# A nanobody against a TfoX N-terminal domain protein

A tryptophan on a helix is the most distinctive residue of this site on a TfoX N-terminal domain-containing protein from Rubellimicrobium mesophilum. Small and aliphatic side chains lie around it, with an aspartate and an arginine toward one side. The binder is a nanobody, numbered sequentially along its chain rather than by an antibody scheme. Nothing here is tested at the bench: all structures and effects on binding are computed.

Target: MDLAMRDRDLEQRLRADLTTRDGITETTMFGSLAFLLRGNLLACASHEGLLARLGRGNEGWALALPGVTTPMSGTRSMKGWVRLPPGLAADPALRARVLDAATAFVASLPPK

Starting nanobody: EVQLVESGGGLVQAGGSLRLSCVASGITISTSIMAWYRQPPGNERDWVATILGDTTKYADSVKGRFTVSRDNAKNTLYLQMNSLEPEDTATYYCWDIYNNIWGQGTLVTVSS

Folding the sequences together gives this model.
Amino acid sequence: MDLAMRDRDLEQRLRADLTTRDGITETTMFGSLAFLLRGNLLACASHEGLLARLGRGNEGWALALPGVTTPMSGTRSMKGWVRLPPGLAADPALRARVLDAATAFVASLPPK
Amino acid sequence: EVQLVESGGGLVQAGGSLRLSCVASGITISTSIMAWYRQPPGNERDWVATILGDTTKYADSVKGRFTVSRDNAKNTLYLQMNSLEPEDTATYYCWDIYNNIWGQGTLVTVSS
């Protein structure tokens, strides 16, 4: 039960950006609010910012932004994923660029 | 009011070089987050490079062959492409990331 590690403002912004898109569902993952597109993980909101799945080879433009990193799963880098720090994730223009790229990539995946 | 116009594309033999230009109006290139993308025939747009301030990042497929530069007096972004391969055939676009403005593109065809 990790209620102290959520970013409720970012969660509300992601809901506003995503809930009208066809195929979007919500769940709790990694102690944070997660959004799936047709069953595939799209993005997560937490106190660490916005985690988004851009796809391998499609994350480079975002990684050029200050403070954007490749997230880790244990010792393994999650290539194709990016984490935007909270300050950057709060910017509606940059958040929109990231969510659109993530949606385009995840929409290309087989549904689950 | 923001406008980006790419030019410099054409037909070139494998091993050759081209320099693409992106002339900007309505923004100042030197303070903008700018990227080059390319769209091979029948495929999605692929990231090529991003420039922000003094930092430039490149896709692995073009590192060592392509160089991004700019001329602030002419408000122009450049992509110098050397050692071109048939796989570099694409329409090349410049992108103002923050404002989400794309140019109309310039076609590069690399013959074997």

At the start, the target's tryptophan, W61, meets the binder's framework residues Y37 and W47 and its CDR3 residues W95 and I97. In CDR2, T50 and K57 rest against the target's A64, while I33 in CDR1 reaches the target's loop at L65. From CDR3, Y98 hydrogen-bonds to the target's D91, and N100 lies along the target's R97. Each trial mutates the best binder so far, called the working design.

## CDR3 and its neighbours

Trial 1 makes I33→L, L52→F and Y98→R, and predicted affinity rises. L33 keeps the contact with the target's L65, and F52 in CDR2 sits against the target's P66, which leucine only grazed. R98 replaces tyrosine's hydrogen bond to the target's D91 with a salt bridge, still touches L94 and gains a backbone hydrogen bond with R97. Pairing a positive side chain with the aspartate plausibly helps, although no mutation is tested alone. All three carry forward into the working design.

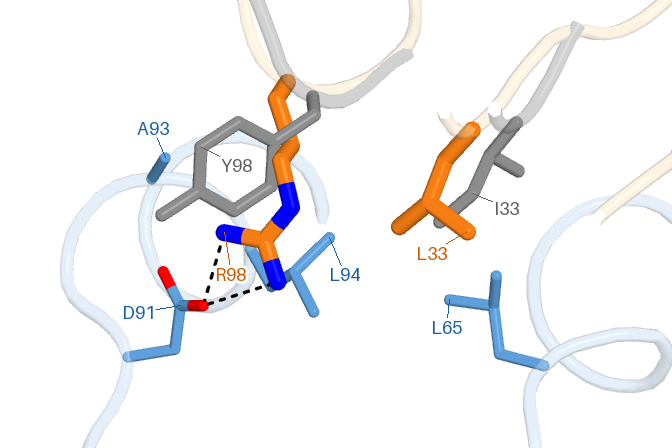
Y98→R and I33→L near target L65, D91, A93 and L94, with old side chains in gray, new ones in orange and target residues in blue. Each close-up shows one of several predicted models, with close polar atoms joined by dashes; only those that persist from model to model count as bonds in the text.

Trial 2 pairs T50→Q with N100→L, and the variant is far less likely to bind, by the model. It cannot be placed reliably on the target, so its contacts are unknown. Glutamine may be too long for the space beside the target's A64, and leucine removes a polar group next to the target's R97.

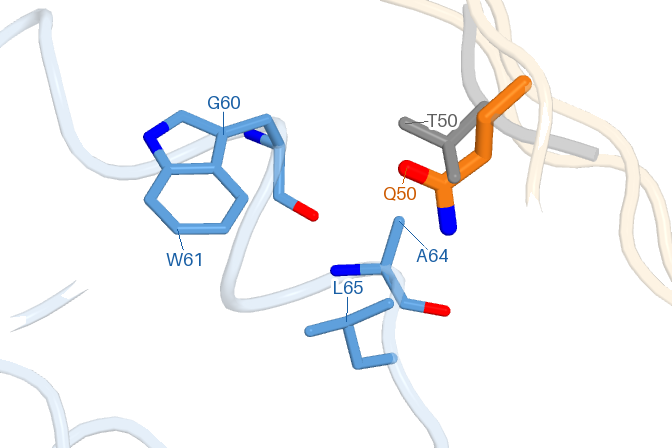
T50→Q overlaid on the earlier pose, with target G60, W61, A64 and L65.

Trial 3, with F52→M, I97→W and R98→Q, underperforms heavily in silico. No dependable complex emerges. Neutral glutamine cannot form a salt bridge with the target's D91, and a tryptophan could crowd the space that I97 fills between the target's W61 and R97. Methionine also removes the ring beside the target's P66.

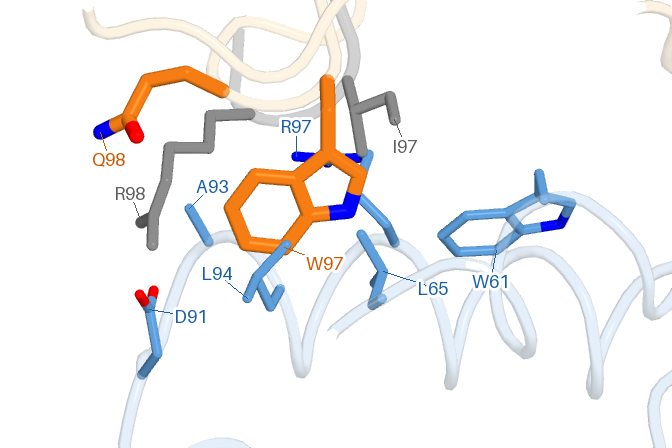
I97→W and R98→Q overlaid on the earlier pose, with target W61, D91, L94 and R97.

In trial 4, T50→F and R98→K cause predicted affinity to fall sharply. The binding mode is unresolved. Lysine keeps the positive charge but lacks arginine's broad hydrogen-bonding group, while phenylalanine puts a large ring against the target's A64. Either could be responsible, so lysine's fitness as a partner for the target's D91 remains open.

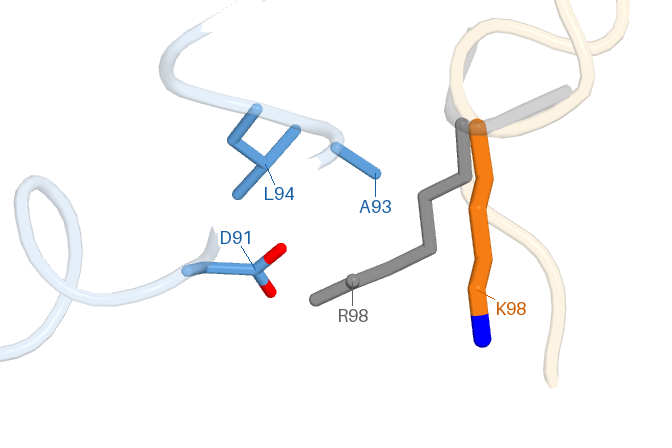
R98→K overlaid on the earlier pose, with target D91, A93 and L94.

Trial 5 changes CDR3 through I97→Q, R98→N and N100→W, and the result is predicted to bind much more weakly. The model settles on no clear arrangement. Likely costs include a polar amide against the target's W61, the loss of the charge facing D91 and added bulk beside R97.

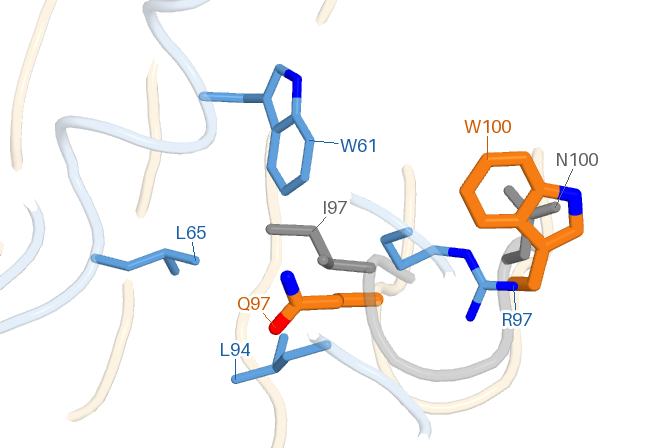
I97→Q and N100→W overlaid on the earlier pose, with target W61, L65, L94 and R97.

## CDR1, CDR2 and the surface around A64

Trial 6 introduces L33→F, F52→L and G53→R, leaving predicted affinity about the same. F33 extends the contact from the target's L65 to P66 and L94, and L52 still rests on P66. R53, like the CDR2 glycine it replaces, makes no lasting contact. A ring evidently fits at position 33, but the broader contact brings no net gain in this combination, and the working design stays unchanged.

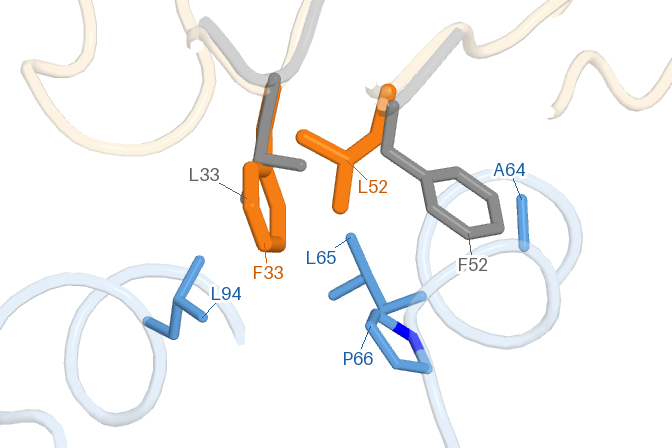
L33→F and F52→L with target A64, L65, P66 and L94.

With F52→W, I97→L and N100→Q, trial 7 is much less likely to bind, by the model. Its position on the target is uncertain. Each mutation preserves the general chemistry but alters size or branching, beside the target's P66, W61 and R97 respectively. This suggests that shape matters at one or more of these positions.

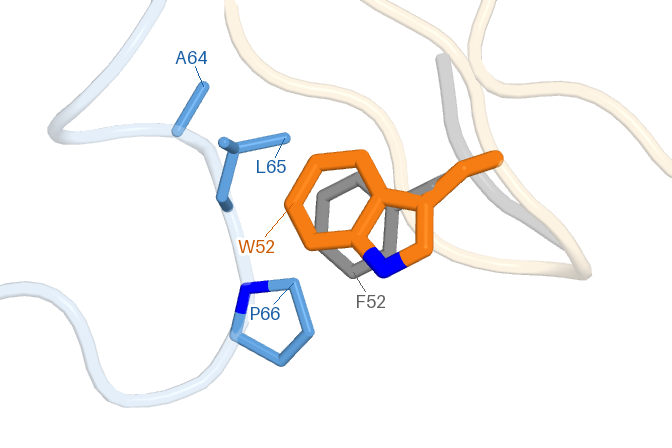
F52→W overlaid on the earlier pose, with target A64, L65 and P66.

Trial 8 combines K57→R and R98→I, and predicted affinity falls steeply. No trustworthy structure results. The mutation at 57 keeps a long, positive side chain near the target's A64. Isoleucine at 98 is the more drastic change, since it could touch the target's L94 but offers nothing to D91.

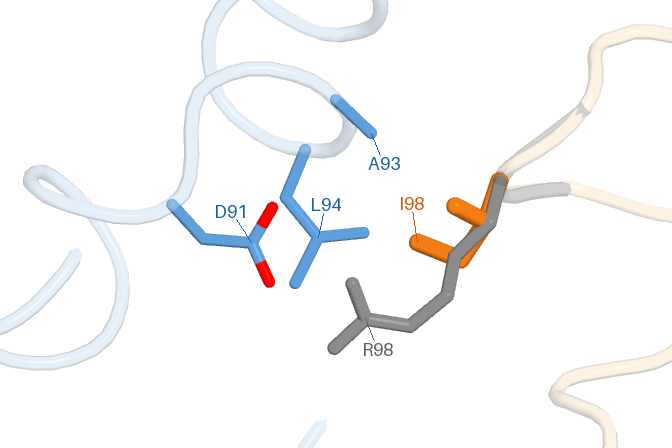
R98→I overlaid on the earlier pose, with target D91, A93 and L94.

Trial 9 makes T50→V and F52→S, and underperforms by a wide margin in silico. Here the complex can be inspected: V50 touches the target's W61 as well as A64, while S52 only brushes P66. Valine resembles threonine in shape but has no hydroxyl, and serine gives up most of the ring's contact. The contacts alone do not explain so large a loss.

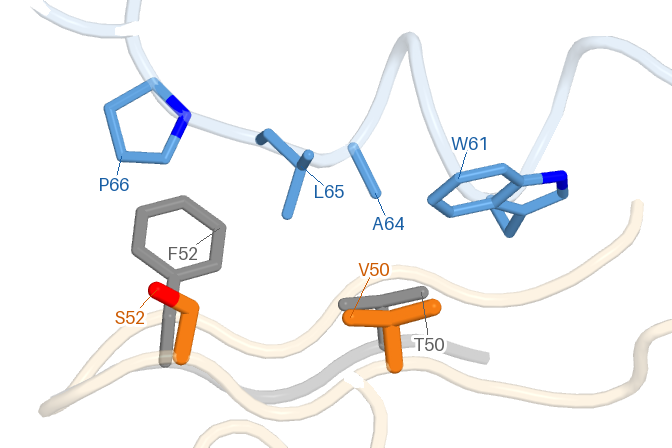
T50→V and F52→S with target W61, A64, L65 and P66.

Trial 10, T50→I with W95→V, is predicted to bind far more weakly. The model offers no reliable placement. Valine removes most of the aromatic surface that W95 presents to the target's W61, and isoleucine makes position 50 larger and wholly nonpolar. Both could disturb the fit around the tryptophan.

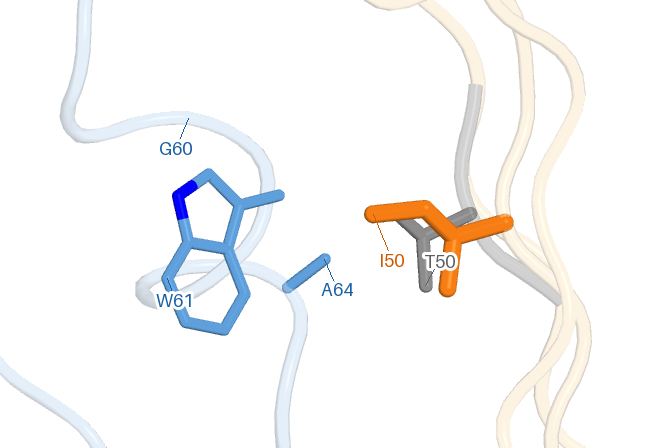
T50→I with target G60, W61 and A64.

Trial 11 pairs L33→Y with F52→S, and predicted affinity rises sharply. Y33 spans the target's L65, P66 and L94, while S52 makes only light contact with A64, L65 and P66. The binder's unchanged T50 gains a hydrogen bond to the backbone of the target's W61. Both mutations enter the working design.

One reading is that a ring at 33 takes over the contact with P66 while a small residue at 52 lets CDR2 settle. That would fit trial 9, where S52 has neither a ring at 33 nor a hydroxyl at 50 to accompany it. In trial 6, F33 reaches the same target residues without a gain, so the tyrosine hydroxyl or the smaller neighbour may matter. Neither is isolated.

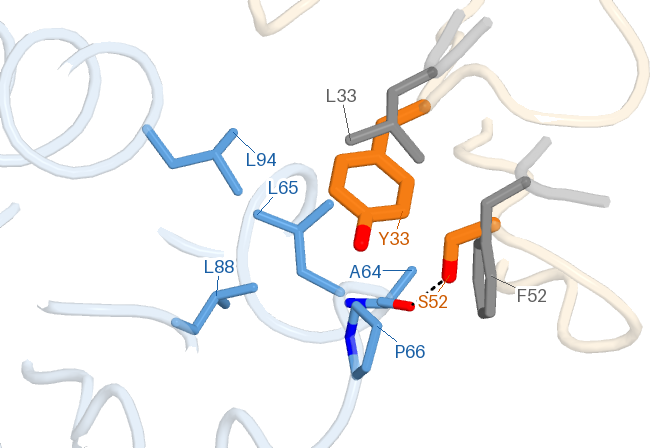
L33→Y and F52→S with target A64, L65, P66, L88 and L94.

## Contacts from W61 across to D91

Trial 12 applies Y33→P, T50→L and N100→K, and is far less likely to bind than the new working design, by the model. Its binding mode is undefined. Proline cannot span the patch that tyrosine covers, and leucine has no side-chain group to hydrogen-bond with the target's W61 backbone. Lysine may also be repelled by the target's R97.

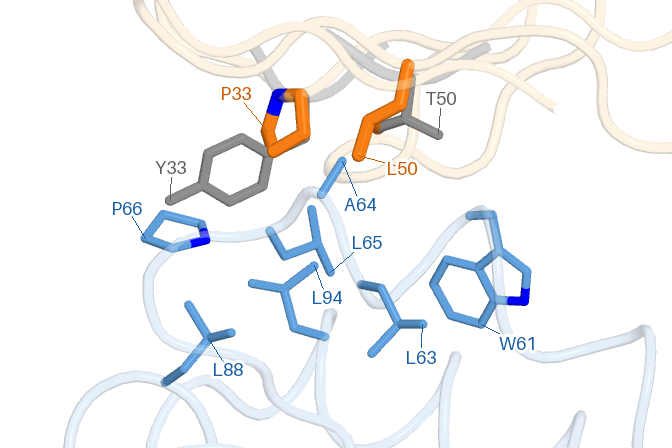
T50→L and Y33→P overlaid on the earlier pose, with target W61, A64, L65, P66 and L94.

In trial 13, W95→M, R98→Y and N100→Q make predicted affinity fall a long way. The complex is too uncertain to read. Tyrosine at 98 forfeits the salt bridge, but it does contact the target's D91 in the starting design. The loss may therefore also reflect the missing indole against the target's W61 or the longer amide beside R97.

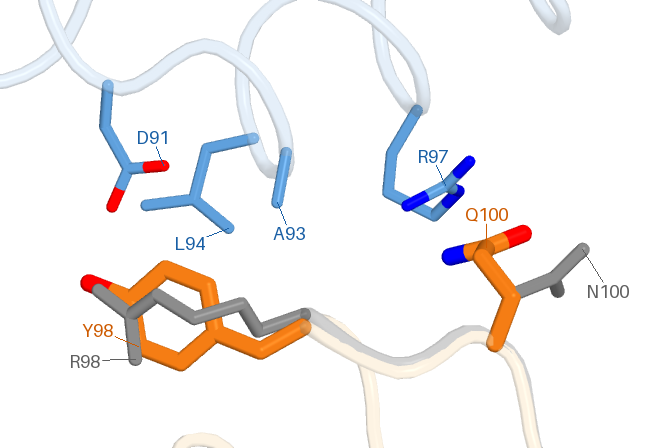
R98→Y and N100→Q overlaid on the earlier pose, with target D91, A93, L94 and R97.

Trial 14 combines Y33→I and N100→W, and strongly underperforms in silico. No convincing arrangement is found. Isoleucine at 33 reaches only the target's L65 in the starting design, and with serine now at 52, P66 may be left largely uncovered. Tryptophan at 100, also present in trial 5, may be too bulky beside the target's R97.

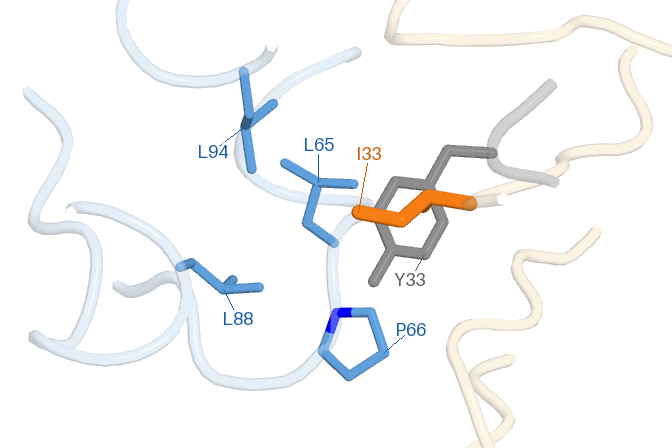
Y33→I with target L65, P66, L88 and L94.

Trial 15 makes Y33→D, T50→S and S52→D, and the variant is predicted to bind much more weakly. The nanobody adopts a different pose, in which D33 grazes the target's A93, S50 grazes D91 and D52 has no persistent partner. Negative charges probably suit the nonpolar surface around the target's L65 and P66 poorly. The shift obscures whether serine alone could serve at 50.

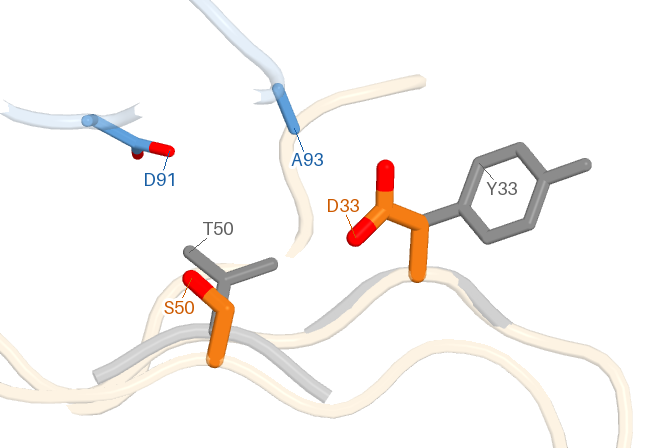
Y33→D and T50→S with target D91 and A93, the earlier binder overlaid on the new pose.

With S52→G, W95→M and R98→A in trial 16, predicted affinity falls markedly. The model cannot position the binder with confidence. Alanine removes the charge that pairs with the target's D91, and methionine replaces the ring against W61. Glycine gives up little contact, though it may loosen CDR2.

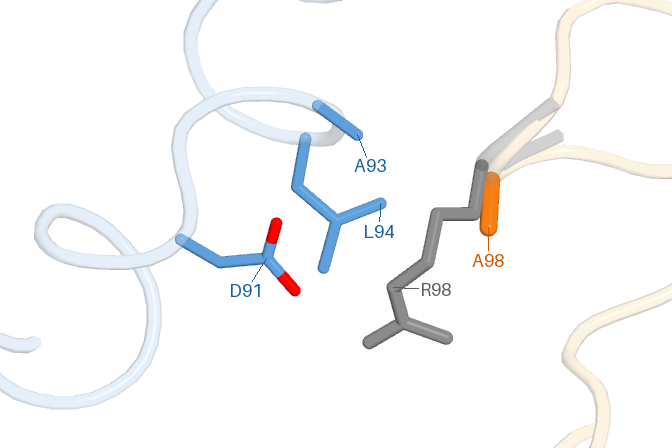
R98→A overlaid on the earlier pose, with target D91, A93 and L94.

Trial 17 introduces S52→V, K57→L and N100→Y, and is much less likely to bind, by the model. Its contacts cannot be assigned. Valine adds branching near the target's P66, leucine shortens and neutralizes the side chain lying along L63 and A64, and tyrosine adds bulk at R97. Their separate effects are unknown.

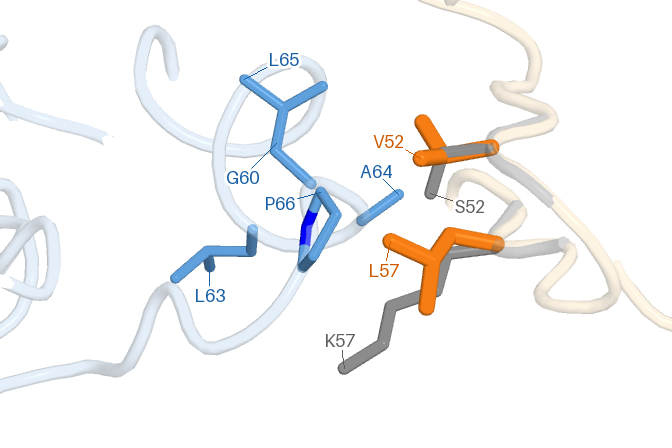
S52→V and K57→L overlaid on the earlier pose, with target L63, A64, L65 and P66.

## The resulting interface

The best design overall comes from trial 11 and differs from the start by I33→Y, L52→S and Y98→R. It is predicted to bind far more tightly than the starting nanobody, and its interface is modelled with confidence.

Final nanobody: EVQLVESGGGLVQAGGSLRLSCVASGITISTSYMAWYRQPPGNERDWVATISGDTTKYADSVKGRFTVSRDNAKNTLYLQMNSLEPEDTATYYCWDIRNNIWGQGTLVTVSS

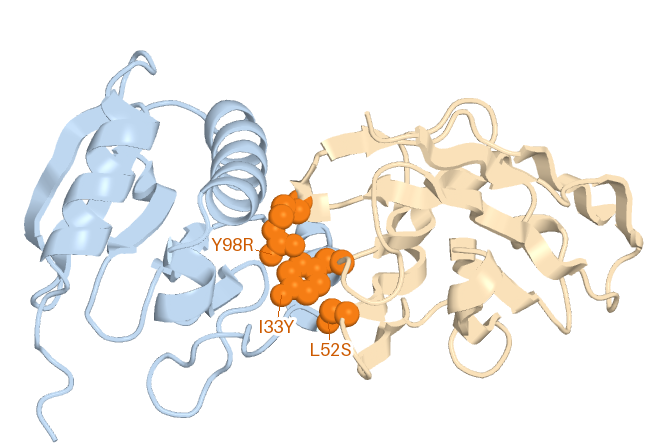
The whole final complex, with the target in pale blue, the binder in pale orange and side chains that differ from the start as orange spheres.

## What the target wants from a binder

The predictions favor a nonpolar enclosure for the target's W61, supplied by the binder's W47, W95 and I97. At position 50 they favor threonine, which fits against the target's A64 and can hydrogen-bond to the W61 backbone. Tyrosine at 33 covers the target's L65, P66 and L94, and is favored together with a small serine at 52.

Toward the charged side, the predictions favor arginine at 98, forming a salt bridge with the target's D91 while lying against A93 and L94. The binder's N100 beside the target's R97, and K57 along L63 and A64, are best retained.

The changes to avoid, by the model, are larger or hydroxyl-free residues at 50, loss of the ring at 95, replacement of I97 or R98, bulk or positive charge at 100, and acidic residues at 33 and 52. Because every trial changes several residues at once, these preferences are inferred from combinations.